Nanobody variants against a PadR N-terminal domain protein

The target was a transcription regulator PadR N-terminal domain-containing protein from Alphaproteobacteria.

Target sequence: MKRNRPLSSQAQDLLAILASAPNDWCYGYELMKATGIKSGTLYPVLMRLDERGLLESKWTPPDVEGKPPRHAYRLTDAGLKAAREVKASSPTLTSFKEQTA

Starting nanobody, numbered sequentially rather than by an antibody scheme: QVQLQESGGGLVQAGGSLRLSCAASGSSISDYYAGWYRQAPGKQREFVAISGNVKTMYAGSVKGRFTISRDNAKNTVYLQMNSLEPEDTAVYYCNVFDDENEYWGQGTQVTVSA

Predicted structure:
């Protein structure tokens, strides 16, 4: 798992969404709705971004009492820089698919 | 090519524990991220846990009760499930993945009775 490959199309989509509100913490369900990525794919991509140092996460209290806590995500400074580099190398934020295997 | 086989599922009373195993063949799991997912009847498959190089991630509903781990010498991924609740009833799937590849097991049934 130590390959430094270019970011996948799904990873680029997530970076773009998170970079659009860089001071806000986002939940997985919001990211799924915004990107169309399902949880079976979303969380592996989030883990890879986290291990690259591009995003950070925290546990937050649930919106509804009695529900489990929620995992929230935000770009690090490095993640924001990476999002800008993706935007600069692709005219469309969500359709750079050349790097997806 | 990696092939995965889950085991350790079964029937357990609420409050009990189970340990799921996911034996891999064809390649070393140390080259992959490993994960567990579950699917209850009539619901979408949901994330349970992922083990990376340094970090683990857990679903909020299992945090503090479930632990993902690996034994690279046995080429096996584990899910220790404690304090089981009826809501944990589902088919549990392990997977391994990297940037290019994703492999899934066939699943093992866990049933938690009240």
């Amino acid at each position: 798992m130590k390959r430094n490959r270019p970011l996948s199309s799904q990873a680029q989509d997530l970076l773009a969404i998170l970079a659009s509100a860089p001071n806000d913490w986002c939940y997985g369900y919001e990211l799924m709705k915004a990107t169309g990525i399902k949880s079976g794919t979303l969380y592996p991509v989030l883990m890879r971004l986290d291990e690259r140092g591009l995003l950070e996460s925290k546990w937050t209290p649930p919106d509804v009492e009695g529900k489990p806590p929620r995992h929230a995500y935000r770009l690090t400074d490095a993640g924001l820089k990476a999002a800008r580099e993706v935007k600069a190398s692709s005219p469309t934020l969500t359709s750079f698919k050349e790097q997806t295997a | 090519q990696v092939q995965l086989q889950e085991s350790g599922g079964g029937l357990v009373q609420a409050g009990g524990s189970l340990r799921l195993s996911c034996a891999a063949s064809g390649s070393s799991i140390s080259d992959y991220y490993a994960g567990w997912y579950r699917q209850a009847p009539g619901k979408q498959r949901e994330f349970v846990a992922i083990s990376g190089n340094v970090k683990t991630m857990y679903a909020g509903s299992v945090k503090g009760r479930f632990t993902i781990s690996r034994d690279n010498a046995k080429n096996t991924v584990y899910l220790q499930m404690n304090s089981l609740e009826p809501e944990d009833t589902a088919v549990y799937y392990c997977n391994v993945f990297d940037d290019e590849n994703e492999y899934w097991g066939q699943g093992t049934q866990v049933t938690v009775s009240a």

All structures here were computed, and every gain, loss or lack of change is an estimate rather than a measurement.

The first variant, T56W in the binder's CDR2, was predicted to be damaging relative to the starting design, which served as the incumbent (the best design so far). Neither could be placed reliably on the target, so contacts offered no explanation.

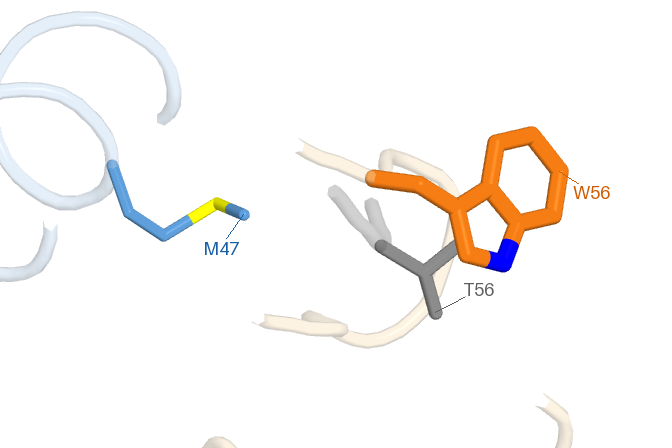
Close-up of T56W near target Met47, with the old side chain gray, the new one orange and the target's residues blue. Here and below, any dashes link polar atoms that lie close in one sampled model; the text goes by what most predictions agree on, which may be fewer bonds.

Y33V/M57S, spanning CDR1 and CDR2, was also predicted to be damaging. Both side chains became smaller, but the binding mode remained uncertain and neither mutation could be singled out.

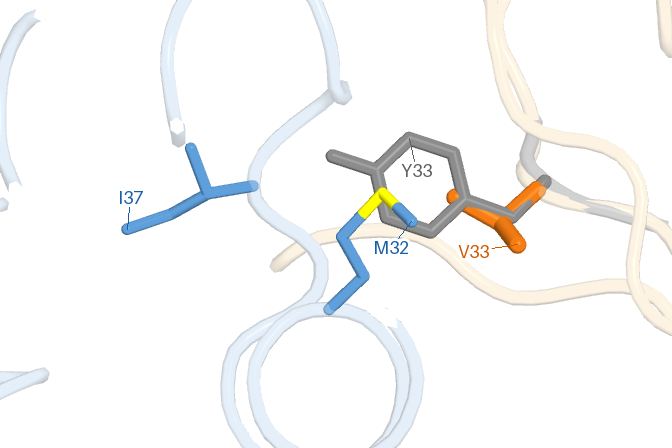
Y33V with target Met32 and Ile37, the old binder laid onto the new pose.

For G52D, the predicted effect was damaging. It put an acid in place of a flexible CDR2 glycine, again without a dependable model of the complex.

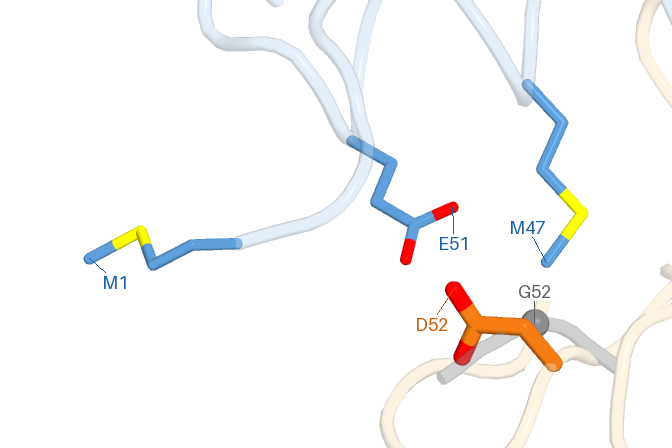
G52D with target Met1, Met47 and Glu51.

Y33K was predicted to be damaging as well. Exchanging the CDR1 aromatic ring for a long, positive side chain left the nanobody's placement unresolved.

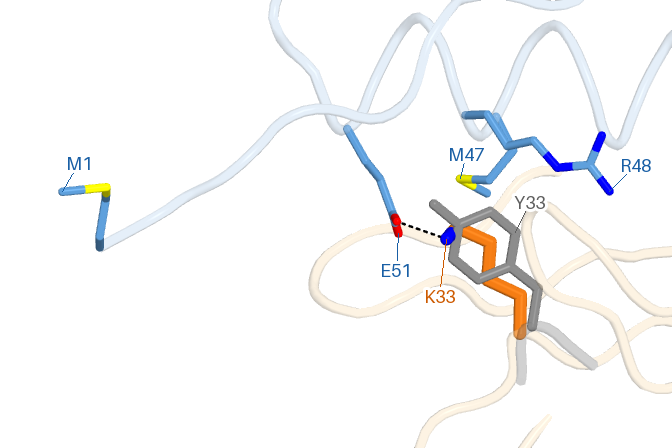
Y33K with target Met1, Met47, Arg48 and Glu51.

The opposite charge, Y33D, likewise gave a damaging prediction. With no trustworthy contacts to compare, the starting design remained the incumbent.

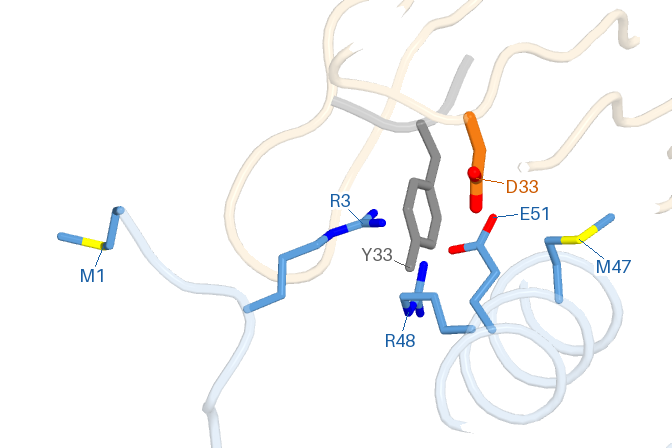
Y33D with target Met1, Arg3, Met47, Arg48 and Glu51.

E102Q in CDR3 was predicted to be highly advantageous and became the incumbent. The nanobody now docked convincingly, with Gln102 hydrogen bonding to the backbone of Gly40 in a target helix. Glutamine is about the size of glutamate but is uncharged and can donate hydrogen bonds, which may have suited this spot better.

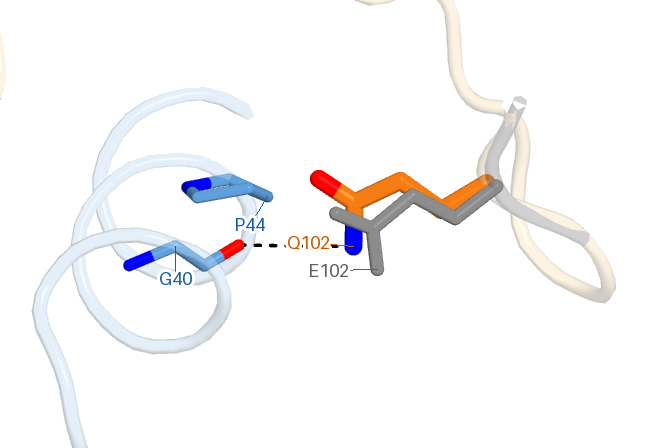
E102Q with target Gly40 and Pro44.

On this background, T56W was predicted to be damaging. Threonine and tryptophan both only grazed target Met47, and the backbone of binder Lys55 lost its hydrogen bond to target Glu51. The bulky ring may have disturbed the loop without adding useful contact.

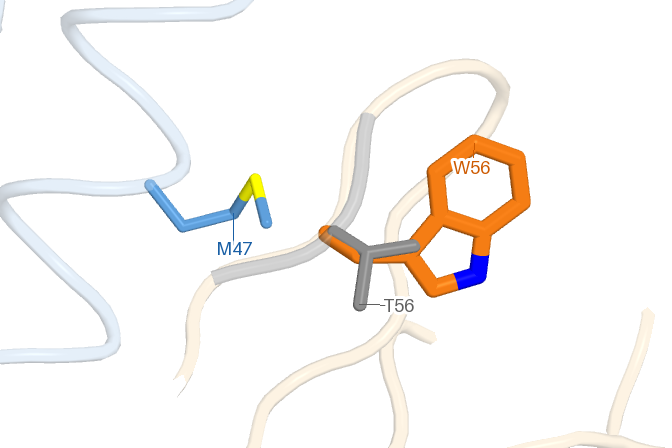
T56W with target Met47.

S51A in CDR2 was predicted to be tolerated, leaving the incumbent in place. Neither side chain touched the target consistently. A salt bridge between binder Glu100 and target Arg3 disappeared at no evident cost, suggesting that it mattered little.

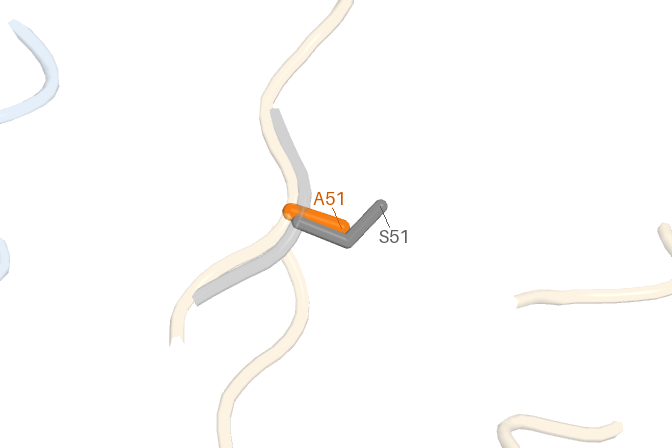
S51A, with no target residue close enough to be drawn.

The prediction for I50F, also in CDR2, was severely damaging. Binder Ile50 had nestled against target Tyr43, Pro44 and Met47, whereas the phenylalanine variant could no longer be positioned with confidence. This hydrophobic patch probably fitted a branched aliphatic side chain but lacked room for a rigid ring.

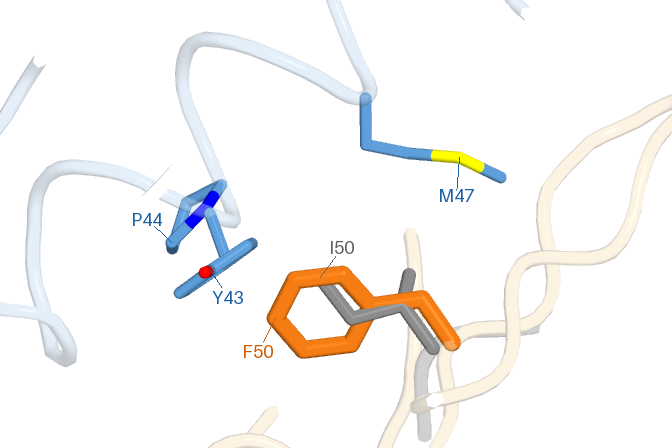
I50F with target Tyr43, Pro44 and Met47.

Y58L was predicted to be tolerated and was not carried forward. Tyrosine and leucine at this CDR2 position each made only glancing contact with the target's strand residues Trp59 and His71, so the ring seemed dispensable.

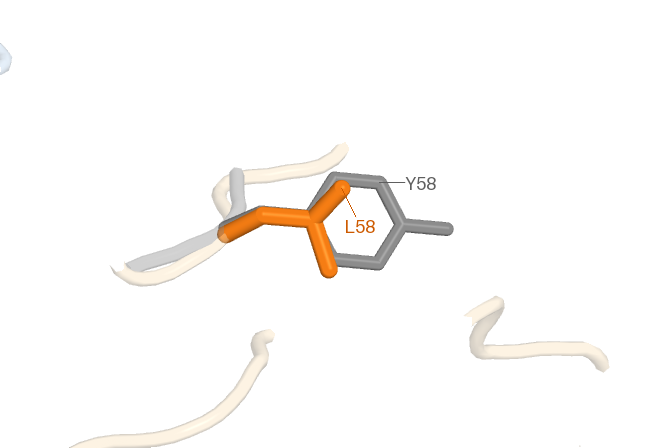
Y58L, with no target residue near enough to appear.

F97A in CDR3 was predicted to be advantageous and joined E102Q in the incumbent. Alanine still lay against target Pro44, as phenylalanine had. Binder Tyr33 now reached Pro44 too, binder Asp99 settled against target Arg48, and binder Gln102 hydrogen bonded to target Thr41. In exchange, hydrogen bonds were lost from the binder's Arg45 backbone to target Ser39 and from binder Asn53 to target Glu51. Removing the ring may have let the neighbouring residues sit closer to the helix.

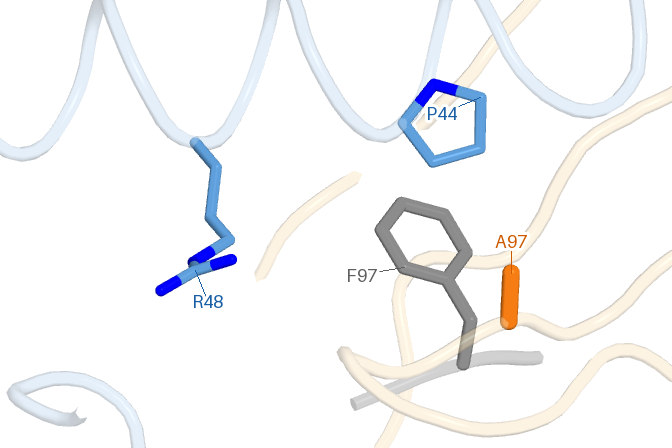
F97A with target Pro44 and Arg48.

Predictions rated T56L as tolerated, and the incumbent stood. Leucine, like threonine, merely brushed target Met47. Binder Asn53 regained its hydrogen bonds to target Glu51 while binder Ile50 lost contact with Met47, changes that may have offset each other.

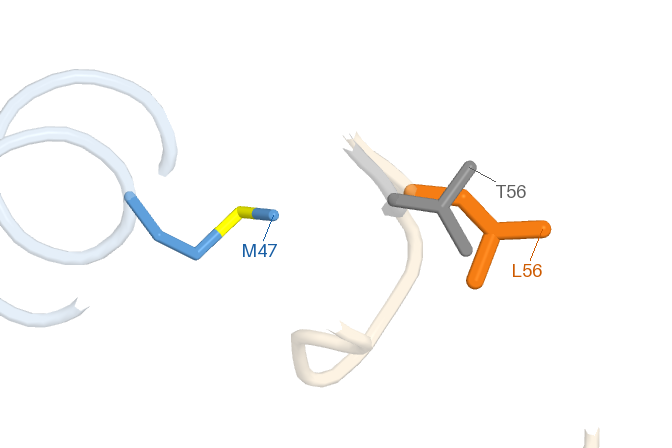
T56L with target Met47.

Y33R was predicted to be strongly damaging. Binder Tyr33 had rested against target Pro44, Met47, Arg48 and Glu51 while hydrogen bonding to Glu51. Arginine kept the contacts with Pro44, Met47 and Arg48 and formed a salt bridge with Glu51. That charge pair was apparently a poor substitute for a flat ring with a polar tip.

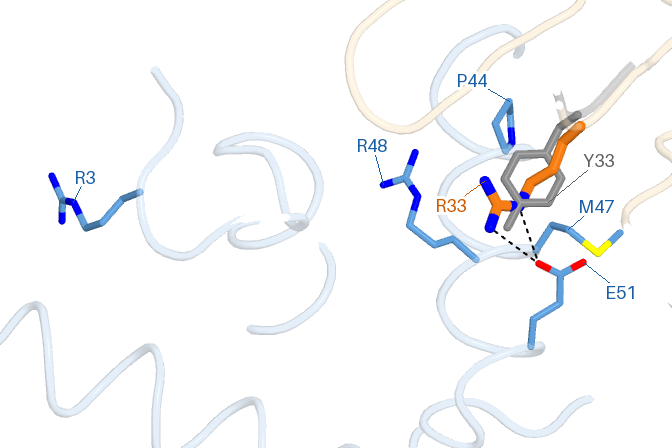
Y33R with target Arg3, Pro44, Met47, Arg48 and Glu51.

Y33D also had a strongly damaging predicted effect. Of the tyrosine's packing partners, the short aspartate kept only target Met47, and its charge sat close to the like charge of target Glu51. Binder Ile50 also lost touch with target Tyr43. Polar gains elsewhere, including a salt bridge from binder Asp99 to target Arg52, did not compensate.

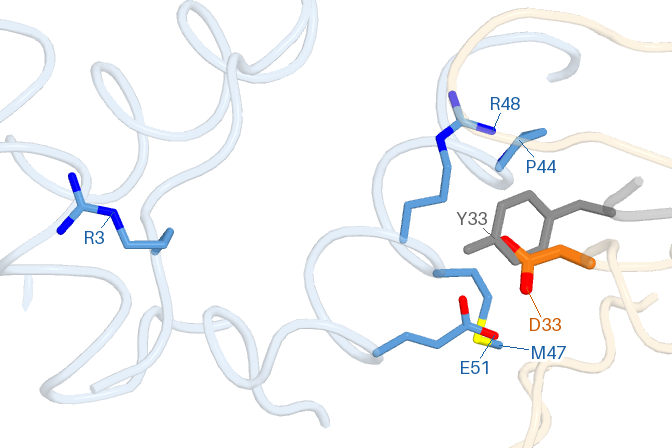
Y33D with target Arg3, Pro44, Met47, Arg48 and Glu51.

V54T/K55N in CDR2 was predicted to be advantageous, and both mutations entered the incumbent. Binder Val54 had made no lasting contact, and threonine only skimmed target Glu51. Binder Lys55 had lain against target Asp50 in a salt bridge, whereas asparagine hydrogen bonded to Asp50 and to the backbone of target Met47, and also leaned on Met47. The short amide seemed well matched to the helix surface, although neither mutation was tested alone.

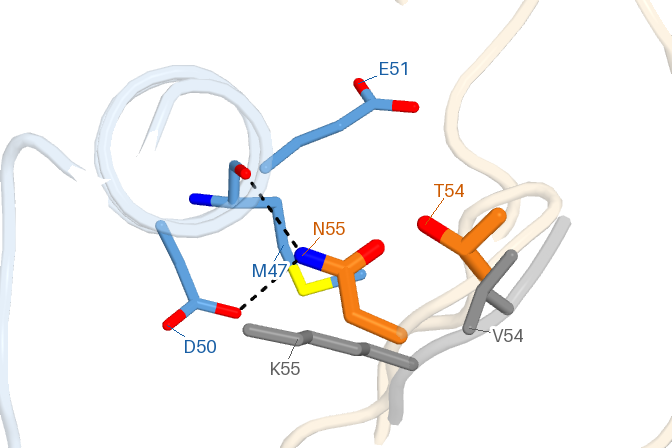
V54T/K55N with target Met47, Asp50 and Glu51.

For Y33K/M57I, the prediction was heavily damaging. Lysine formed a salt bridge with target Glu51 and kept the contacts with Pro44 and Met47, but lost the tyrosine's contact with Arg48. Binder Met57 had stretched across target Leu46, Met47, Asp50 and Tyr73, while the shorter isoleucine met only Met47 and His71. Binder Asn55 also lost its hydrogen bond to the Met47 backbone. New bonds from binder Tyr37 to target Ser39 and binder Asp99 to target Arg5 did not rescue the variant, and either mutation could have contributed to the decline.

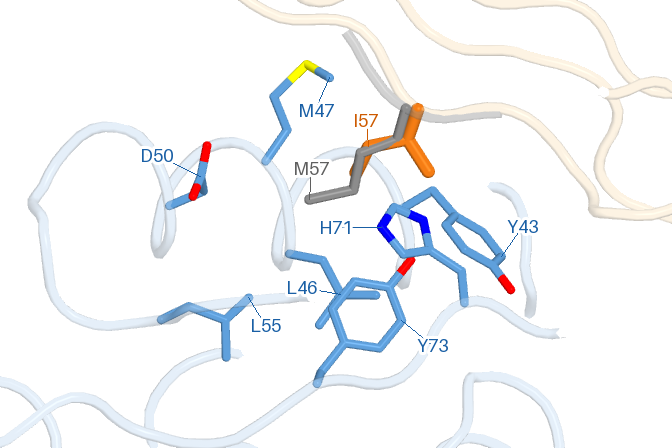
M57I with target Tyr43, Leu46, Met47, Asp50, Leu55, His71 and Tyr73.

N55F was predicted to be very damaging. Phenylalanine lay against target Met47 and Glu51 but could not reproduce the asparagine's hydrogen bonds to Asp50 and the Met47 backbone. Polar pairing therefore appeared more valuable here than hydrophobic bulk.

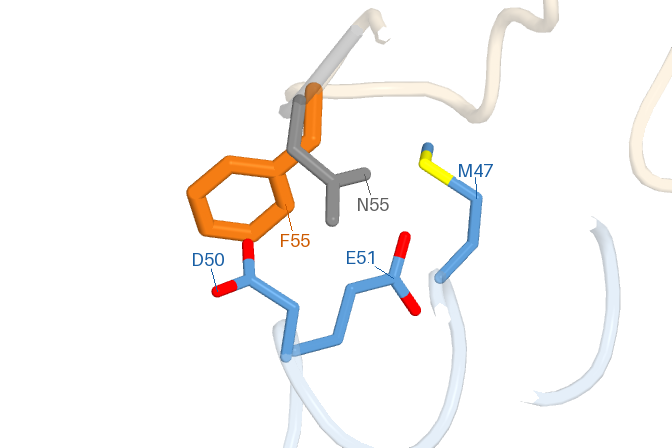
N55F with target Met47, Asp50 and Glu51.

Tried on this incumbent, Y33R was predicted to be damaging. Arginine again formed a salt bridge with target Glu51, but lost the tyrosine's contact with Pro44 and brought its positive charge near target Arg48. Binder Asn55 lost its bond to the Met47 backbone, while binder Asn53 gained one to Glu51 and binder Met57 reached target His71. With opposite charges side by side on the target, a neutral residue may simply fit best.

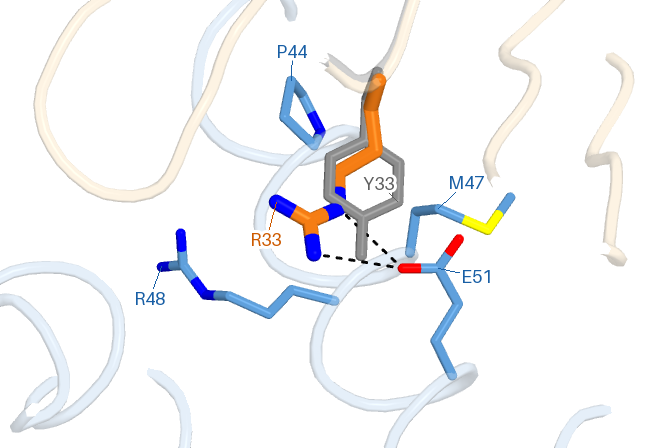
Y33R with target Pro44, Met47, Arg48 and Glu51.

T54I/N55D was predicted to be severely damaging. Binder Thr54 had lightly touched target Glu51, and binder Asn55 had bonded to target Met47 and Asp50, but the variant had no credible docked position. Aspartate cannot donate the amide's hydrogen bonds and would likely be repelled by Asp50 and Glu51, though the isoleucine may also have played a part.

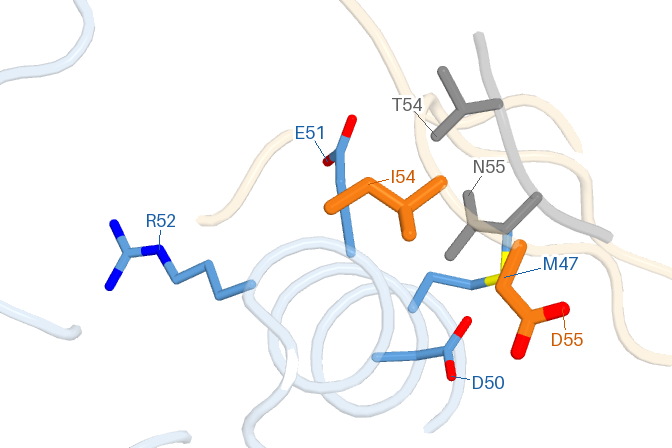
T54I/N55D with target Met47, Asp50, Glu51 and Arg52, the variant laid onto the earlier design's pose.

The best design overall was V54T/K55N/F97A/E102Q. It had a confidently modelled interface and was predicted to be far better than the start.

Final sequence: QVQLQESGGGLVQAGGSLRLSCAASGSSISDYYAGWYRQAPGKQREFVAISGNTNTMYAGSVKGRFTISRDNAKNTVYLQMNSLEPEDTAVYYCNVADDENQYWGQGTQVTVSA

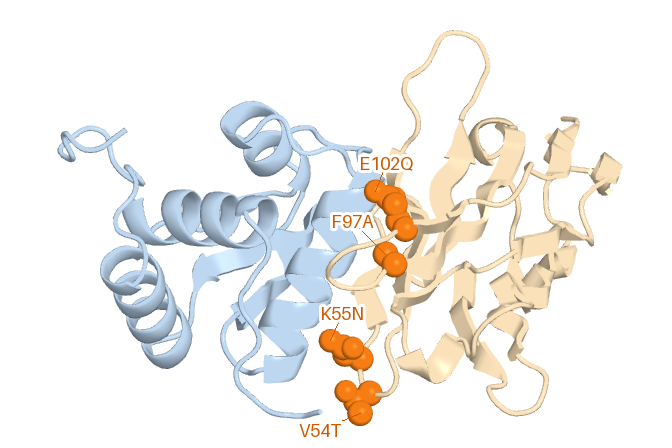
The whole final complex, with the target pale blue, the binder pale orange and the side chains that differ from the start as orange spheres.

The predictions favored a binder that covered the target's helical surface from Ser39 to Glu51. Around target Pro44 and Met47, they favored tyrosine at binder position 33, isoleucine at 50 and a small residue, alanine, at 97. Neutral amides suited either end: Gln102 by target Thr41, and Asn55, introduced together with Thr54, by target Asp50 and the Met47 backbone. Binder Met57 supplied a long, flexible side chain reaching target Leu46 and Tyr73, though it was never changed alone, and binder Asp99 formed a salt bridge with target Arg48. The binder's framework added contacts that were never varied: Tyr37 with target Ser39 and Gly40, Trp104 with Gly40, Phe47 with Tyr43, Ser61 with Pro68 and Lys63 with Trp59.

The predictions disfavored charged residues at binder position 33, even those that formed a salt bridge, along with glutamate at 102 and probably aspartate at 55. Bulky aromatics fared poorly at 50, 55, 56 and 97, while alanine at 51 and leucine at 56 or 58 made little predicted difference.